A nanobody against a bacterial ubiquitin Mut7-C domain-containing protein

The nanobody covers a surface that runs from a short helix near the target's N-terminus, across the face of a beta sheet, to the C-terminal tail. Aromatic and aliphatic side chains mix there with a few charged ones. The target is a bacterial ubiquitin Mut7-C domain-containing protein, possibly just one domain of it. All structures and outcomes here are computed predictions, and no binding has been measured.

Target sequence: MVKVKLHLHLARFGEMGNKEFTINYEENMTLESLLKKLRIPKEEVGMFVVNGRWQDKNYIILDKDSIEIFPVYLGG

Starting nanobody: QVQLVESGGGSVQAGGSLRLSCVASGDTFRIYLMGWFRQAPGKEREGVAALLVDDGTTYYADSVKGRFTVSLDNAKNTVYLQMNSLKPEDTALYYCAALVPLSLTDPDESARDYWGQGTQVTVSA

A model of the two together, with the target as the first chain:
Amino acid sequence: MVKVKLHLHLARFGEMGNKEFTINYEENMTLESLLKKLRIPKEEVGMFVVNGRWQDKNYIILDKDSIEIFPVYLGG
Amino acid sequence: QVQLVESGGGSVQAGGSLRLSCVASGDTFRIYLMGWFRQAPGKEREGVAALLVDDGTTYYADSVKGRFTVSLDNAKNTVYLQMNSLKPEDTALYYCAALVPLSLTDPDESARDYWGQGTQVTVSA
Repeated sequence: MVKVKLHLHLARFGEMGNKEFTINYEENMTLESLLKKLRIPKEEVGMFVVNGRWQDKNYIILDKDSIEIFPVYLGG
Repeated sequence: QVQLVESGGGSVQAGGSLRLSCVASGDTFRIYLMGWFRQAPGKEREGVAALLVDDGTTYYADSVKGRFTVSLDNAKNTVYLQMNSLKPEDTALYYCAALVPLSLTDPDESARDYWGQGTQVTVSA
């Protein structure tokens, strides 16, 4: 199982509307593919944190990972 | 509106230290997440360190863990990046960024990111 926390308005994409939830582990799933699974537009995401460490979209998710996702809006 | 102003950049020899500052100012606002990014010539901008304002939780990129420390002075709306054991690979333009919720009372509401203009850090061998 993989833990997920969605920060700020990203919480609206959570399971049952919850900002914290779990998902099944899948081999070779990246943070980018997780966004697609959760139907989170990539444009709304600015930062991934895995187990307390900043990671990029190509990080390959491991079983029992704890993931936090933060929004970014690049305004003027 | 929120304005971010970085300072503290400069040139230093490998193994040296620098401390960057980022002062946030503007109309009434609350910062949710504040952090540092960097961009070296020919590379994409990357995250360096960030801090959750409410509880002080810090996050670091693997490349800087153990060498850089992010901290906050809430009274001054200032975030710092202490950079120790600097390497030539740390040479980059360093940006401060902040996520600011649109509502002071609902932290789950939409947020807007603000960026500084950047401060240059150059580390020579």

Residues are numbered sequentially along each chain, with no antibody numbering scheme. Mutations are always in the nanobody, and each round starts from the working design, the best one so far.

At the start, Y32 in CDR1 hydrogen bonds to the target's H7. Y59 in CDR2 lies across the target's M47, V49, G52, E68 and F70, while framework D62 forms a salt bridge with the target's R53. CDR3 reaches both the target's H9 and its tail, from P71 onward.

Round 1 tries L33F in CDR1, and predicted binding is about the same. The leucine packs against the target's F70, and the larger phenylalanine reaches M47 as well. Nearby contacts shuffle: nanobody Y59 gains the target's W54 but leaves M47, and nanobody Y32 leaves F70. The gains and losses may simply cancel. The working design keeps L33.

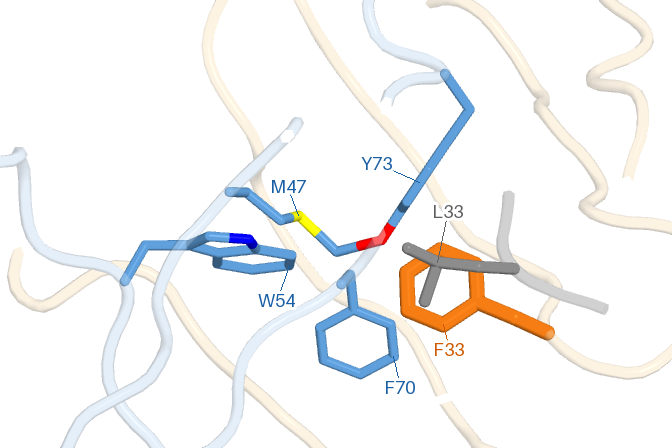
L33F beside target M47, W54, F70 and Y73, with the old side chain in gray, the new one in orange and target residues in blue. Each close-up shows one of several predicted models, with close polar atoms joined by dashes; the discussion ignores those that don't recur across predictions.

Round 2 makes L99F/E109S/R112L/D113V in CDR3, and predicted binding is stronger. Position 99 moves from the target's P71 to its Y73. E109 and R112 only graze the target, whereas S109 makes a backbone hydrogen bond with its H9 and L112 packs against its L74. D113 hydrogen bonds to the backbone of the target's Y73; V113 still packs on that residue and pairs its own backbone with L74 and G76. Nanobody A111 also gains a backbone bond to L74.

Valine favors an extended backbone, and replacing charges with nonpolar groups plausibly suits a tail built around tyrosine and leucine. No single mutation can be credited, and all four enter the working design.

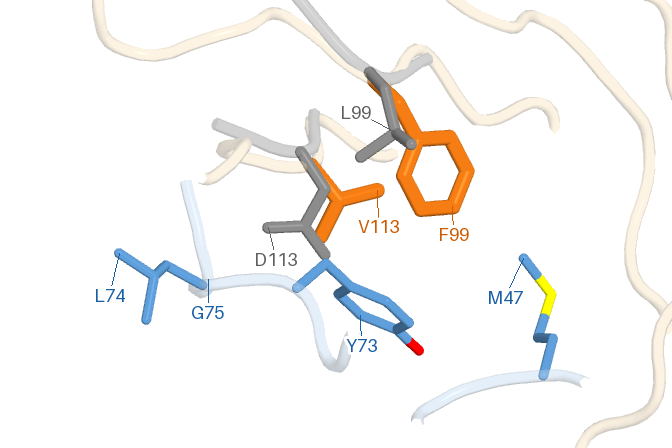
D113V and L99F with target M47, Y73, L74 and G75, the old binder laid onto the new pose.

With P107Y/D108N/S109G/S110D in round 3, predicted binding is much weaker. The variant cannot be placed reliably, so only the old contacts offer clues. In this part of CDR3, P107 merely brushes the target's L8, but D108, S109 and S110 all hydrogen bond to its H9, and D108 forms a salt bridge with its K19. Removing a proline and adding a glycine may loosen the loop just as its charge is moved. The working design is unchanged.

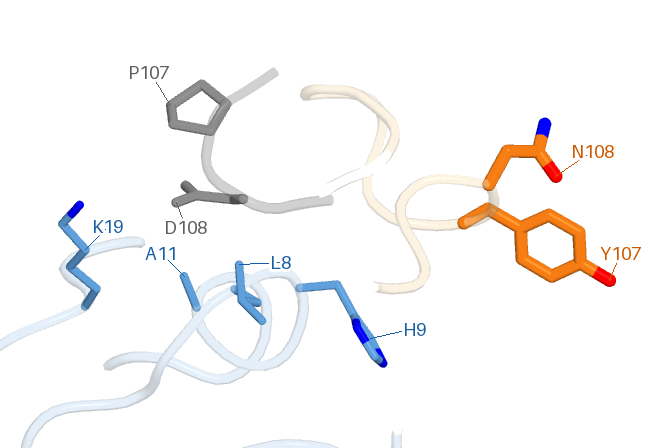
P107Y and D108N near target L8, H9, A11 and K19, the variant laid onto the earlier design's pose.

Round 4 pairs P101Y/D108I in CDR3 and leaves predicted binding essentially level. Y101 packs against the target's L8, which the proline hardly reaches, and nanobody F99 picks up the target's M47. I108, however, holds no lasting contact, giving up the aspartate's links to the target's H9, A11 and K19. The backbone bond from nanobody S109 to H9 goes too. New packing may offset the lost polar contacts. Neither mutation is kept.

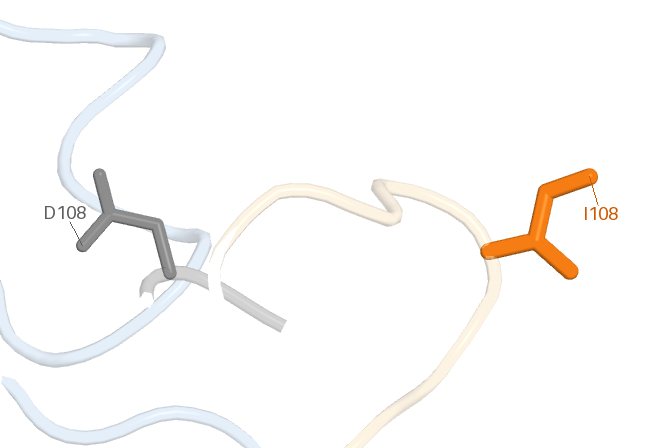
D108I, the old binder laid onto the new pose, with no target residue close enough to draw.

Round 5 combines Y32L/F99D/S109T/V113P across CDR1 and CDR3, and predicted binding is far weaker. No dependable pose emerges. Leucine cannot make the hydrogen bond from Y32 to the target's H7, and aspartate puts a charge where F99 packs against the target's Y73. Proline lacks an amide hydrogen, so it could disrupt the backbone pairing of V113 with the tail. Threonine adds a branch beside the target's H9. Any of these might contribute, and the set is dropped.

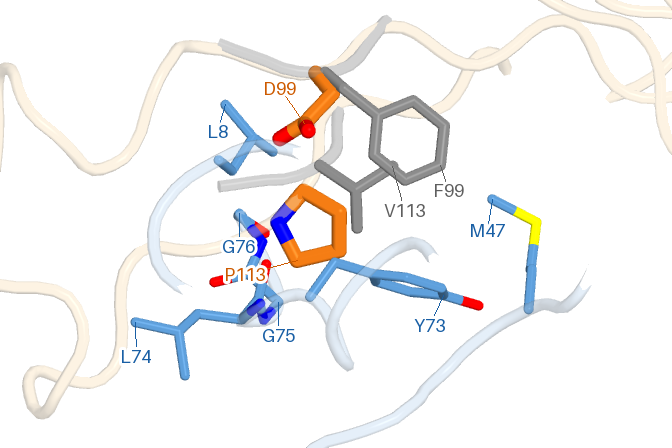
V113P and F99D with target L8, M47, Y73, L74, G75 and G76, the variant laid onto the earlier design's pose.

For L33S/Y59I/D108T/V113I in round 6, predicted binding is again much weaker, and the pose is uncertain. L33 is by now only a marginal contact, and V113I is a conservative change. Threonine at 108 cannot form the salt bridge to the target's K19, although round 4 tolerates that loss. Suspicion falls on position 59, where tyrosine spans the target's V49, G52, W54 and F70 and hydrogen bonds to its E68. Isoleucine has neither the ring nor the hydroxyl, but this round cannot separate the causes. Nothing is carried forward.

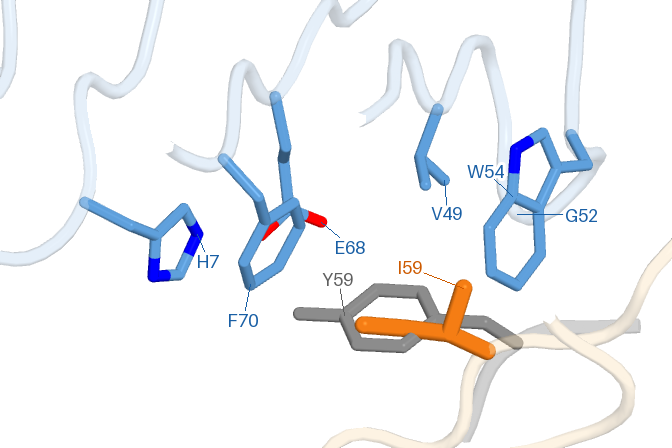
Y59I among target H7, V49, G52, W54, E68 and F70.

Round 7 tests D108Q alone and gives weaker predicted binding. Glutamine keeps the backbone bond to the target's H9 and packs against H9 and A11, but the salt bridge to K19 disappears. Nanobody Y59 also slips off the target's W54. The charge probably helps at this stage, which fits round 4 if the packing gained there makes up for it. D108 stays.

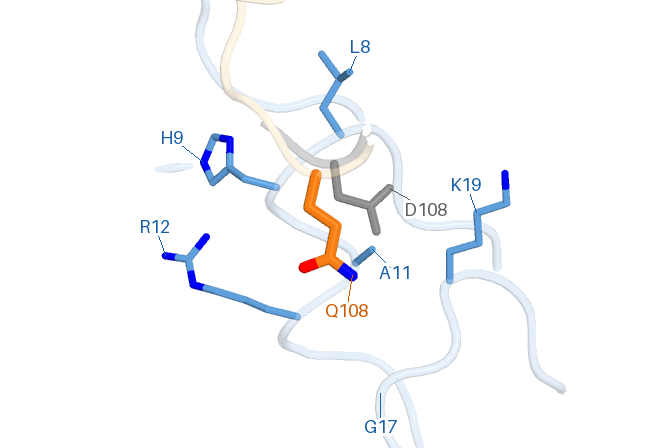
D108Q with target L8, H9, A11, R12, G17 and K19.

In round 8, A111Y in CDR3 makes predicted binding stronger. Alanine offers only a backbone bond to the target's L74. Tyrosine retains it, packs against the target's L8, P71, V72 and Y73, and hydrogen bonds to the backbone of P71. The ring appears to fill unused space between L8 and the start of the tail, with a polar partner available at the edge. Y111 joins the working design.

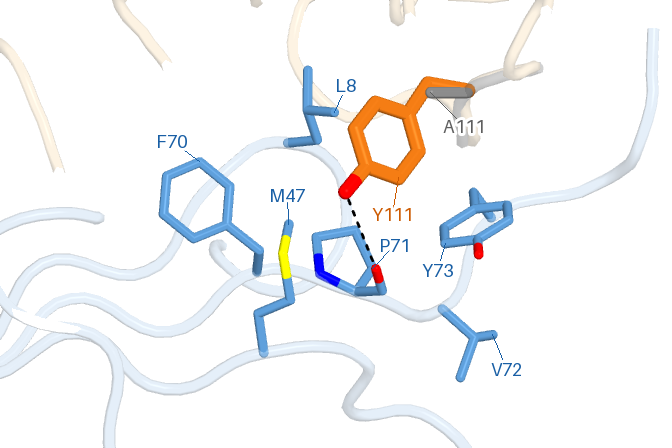
A111Y with target L8, M47, F70, P71, V72 and Y73.

Round 9 introduces Y59N/Y111F, and predicted binding becomes far weaker. There is no trustworthy pose to inspect. Phenylalanine at 111 keeps the ring but lacks the hydroxyl that could bond to the target's P71 backbone. Asparagine at 59 is too small to cover the sheet as tyrosine does. Since the design tolerates even alanine at 111, position 59 is the likelier cause. Both tyrosines remain.

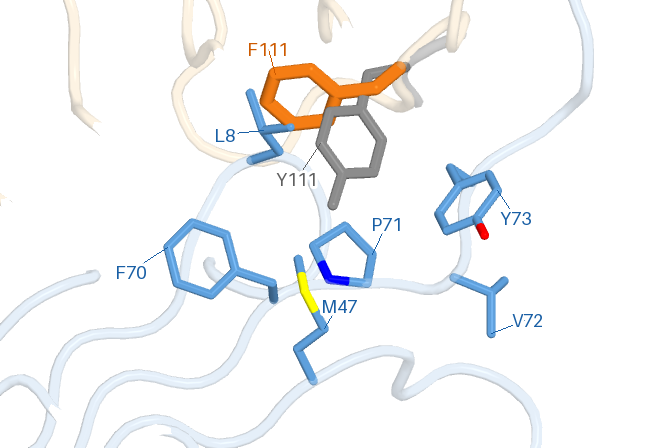
Y111F with target L8, M47, F70, P71, V72 and Y73, the variant laid onto the earlier design's pose.

Y59R by itself, in round 10, leads to much weaker predicted binding. Arginine could in principle pair with the target's E68, yet the complex no longer settles into a clear arrangement. A flexible, charged chain is probably a poor substitute for a flat ring over the target's V49, W54 and F70. This isolates position 59 as sensitive, and tyrosine is retained.

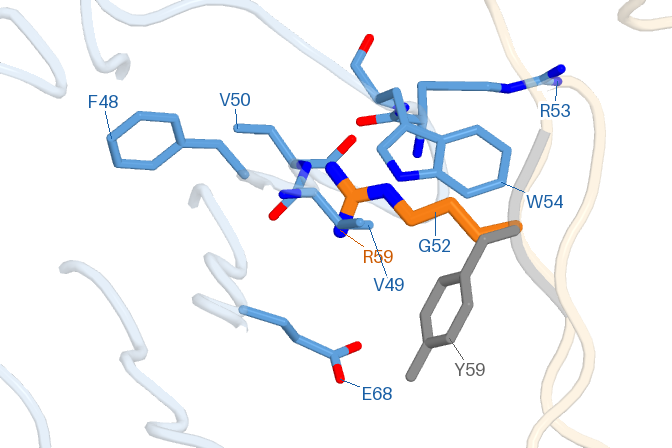
Y59R with target F48, V49, V50, G52, R53, W54 and E68, the variant laid onto the earlier design's pose.

Round 11 makes L112N in CDR3, and predicted binding is weaker. Leucine packs against the target's L74 and G76, while asparagine only skims L74 and G75. The neighbors suffer as well: nanobody V113 loses its backbone bond to G76, and nanobody Y114 stops packing there. A nonpolar side chain at 112 seems to help hold the end of the tail in place. The working design keeps leucine.

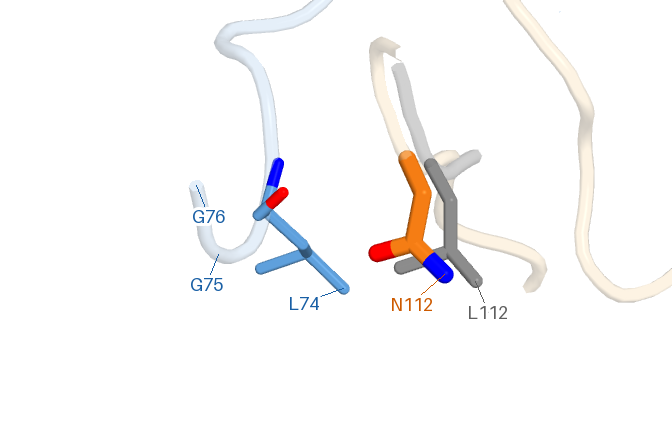
L112N beside target L74, G75 and G76.

Stronger predicted binding follows T58L/P101L in round 12. Position 58 in CDR2 makes only glancing contact with the target's G52, before and after. In CDR3, P101 has come to pack against the target's L8, and L101 touches it less in this model. The contacts do not explain the gain. Both mutations are carried forward.

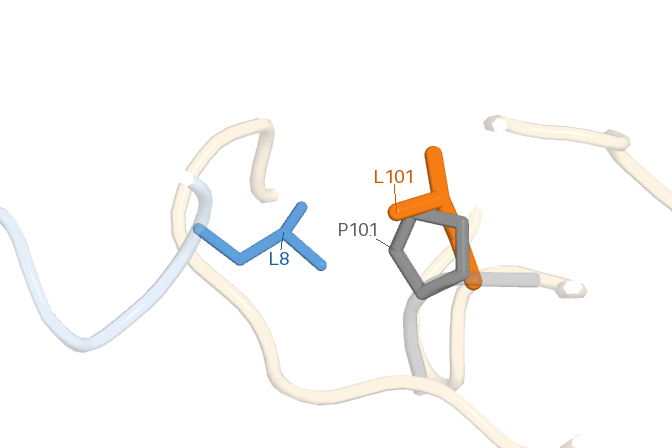
P101L beside target L8.

Round 13 tries Y59K/S109W, and predicted binding is much weaker, with no reliable placement. Lysine, like arginine, replaces the ring on the sheet with a flexible positive chain. Tryptophan adds considerable bulk where S109 now lightly touches the target's L8 and H9. The result agrees with the other substitutions at 59, though the tryptophan may share the blame. Both are discarded.

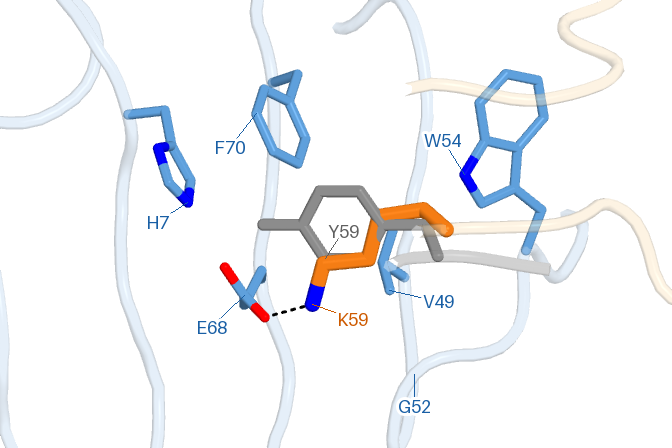
Y59K among target H7, V49, G52, W54, E68 and F70.

Round 14 brings T57R/S109E/S110N/V113N in CDR2 and CDR3, and predicted binding ends up far weaker. Positions 57, 109 and 110 start with only faint contacts. R57 gains a salt bridge to the target's E68 but sits near its like-charged K5, E109 pairs with the target's R12, and N110 makes no stable contact. N113 packs against the target's Y73 and L74 and bonds to the L74 backbone, but the valine's backbone pairing with L74 and G76 is gone. Nanobody D62 also loses contacts with the target's R53 and Q55. The new salt bridges apparently cannot make up for the repulsion and the altered grip on the tail. The working design stands.

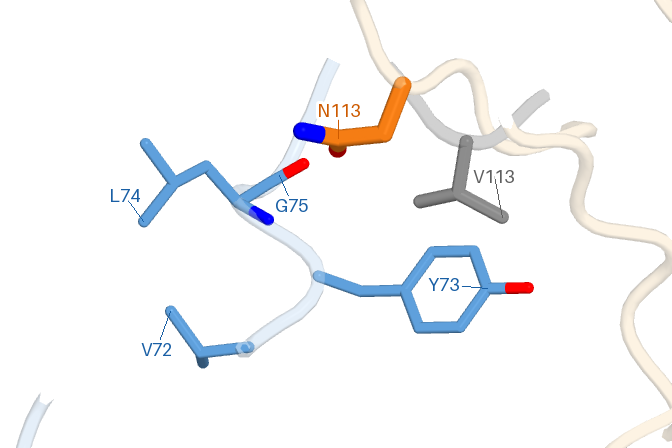
V113N with target V72, Y73, L74 and G75.

After D54S in CDR2, round 15 shows stronger predicted binding. Neither residue has a persistent contact with the target. Elsewhere, nanobody F37 leaves the target's M47 and nanobody W115 leaves its Y73, so contacts give no reason for the gain. An effect on loop shape or overall charge is only a guess. S54 is adopted.

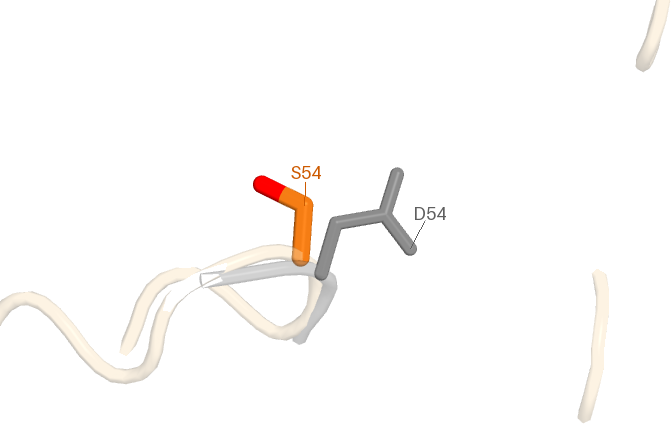
D54S, with no target residue close enough to draw.

Round 16 applies Y32S/S109P/Y111R/Y114T, and predicted binding is much weaker. The variant has no well-defined pose. It strips out the tyrosines that meet the target's H7 and L8 (Y32), its L8, P71 and Y73 (Y111), and its G76 (Y114). Proline may also disturb the backbone bond that S109 again makes with the target's H9. Their separate costs are unknown, and none is kept.

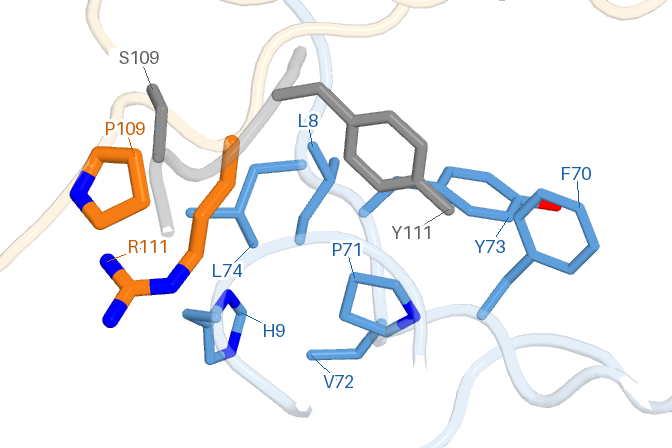
Y111R and S109P with target L8, H9, F70, P71, V72, Y73 and L74, the variant laid onto the earlier design's pose.

The best design overall is the one from round 15, carrying D54S/T58L/L99F/P101L/E109S/A111Y/R112L/D113V. Its interface is modelled with confidence, and its predicted binding is far stronger than that of the starting nanobody.

Final nanobody: QVQLVESGGGSVQAGGSLRLSCVASGDTFRIYLMGWFRQAPGKEREGVAALLVSDGTLYYADSVKGRFTVSLDNAKNTVYLQMNSLKPEDTALYYCAAFVLLSLTDPDSSYLVYWGQGTQVTVSA

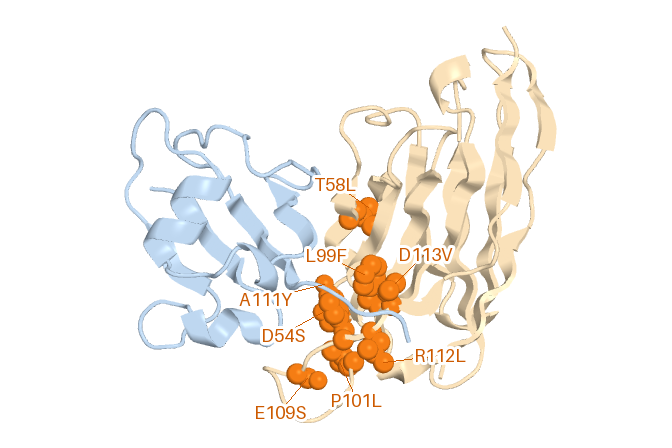
The final complex, with the target in pale blue, the nanobody in pale orange and side chains that differ from the start as orange spheres.

On the target's sheet, the predictions favor tyrosine at nanobody position 59, covering V49, G52, W54 and F70 and hydrogen bonding to E68. Beside it, nanobody Y60 pairs with the target's backbone and D62 meets its R53. They also favor tyrosine at 111, between the target's L8, P71 and Y73. Along the tail they prefer nonpolar side chains, with nanobody F99 on the target's Y73, L112 on its L74, and V113 pairing backbone to backbone with L74 and G76.

Near the target's H7, L8 and H9, the favored design keeps Y32 and a small serine at 109, although these are only changed alongside other positions. Aspartate is preferred to glutamine at 108, even though its salt bridge is absent from the final model. S54, L58 and L101 belong to the favored design without a clear explanation from contacts. The predictions argue against replacing Y59, against a polar asparagine at 112 and, less directly, against prolines where backbones pair or new salt bridges that come at the cost of the hold on the tail.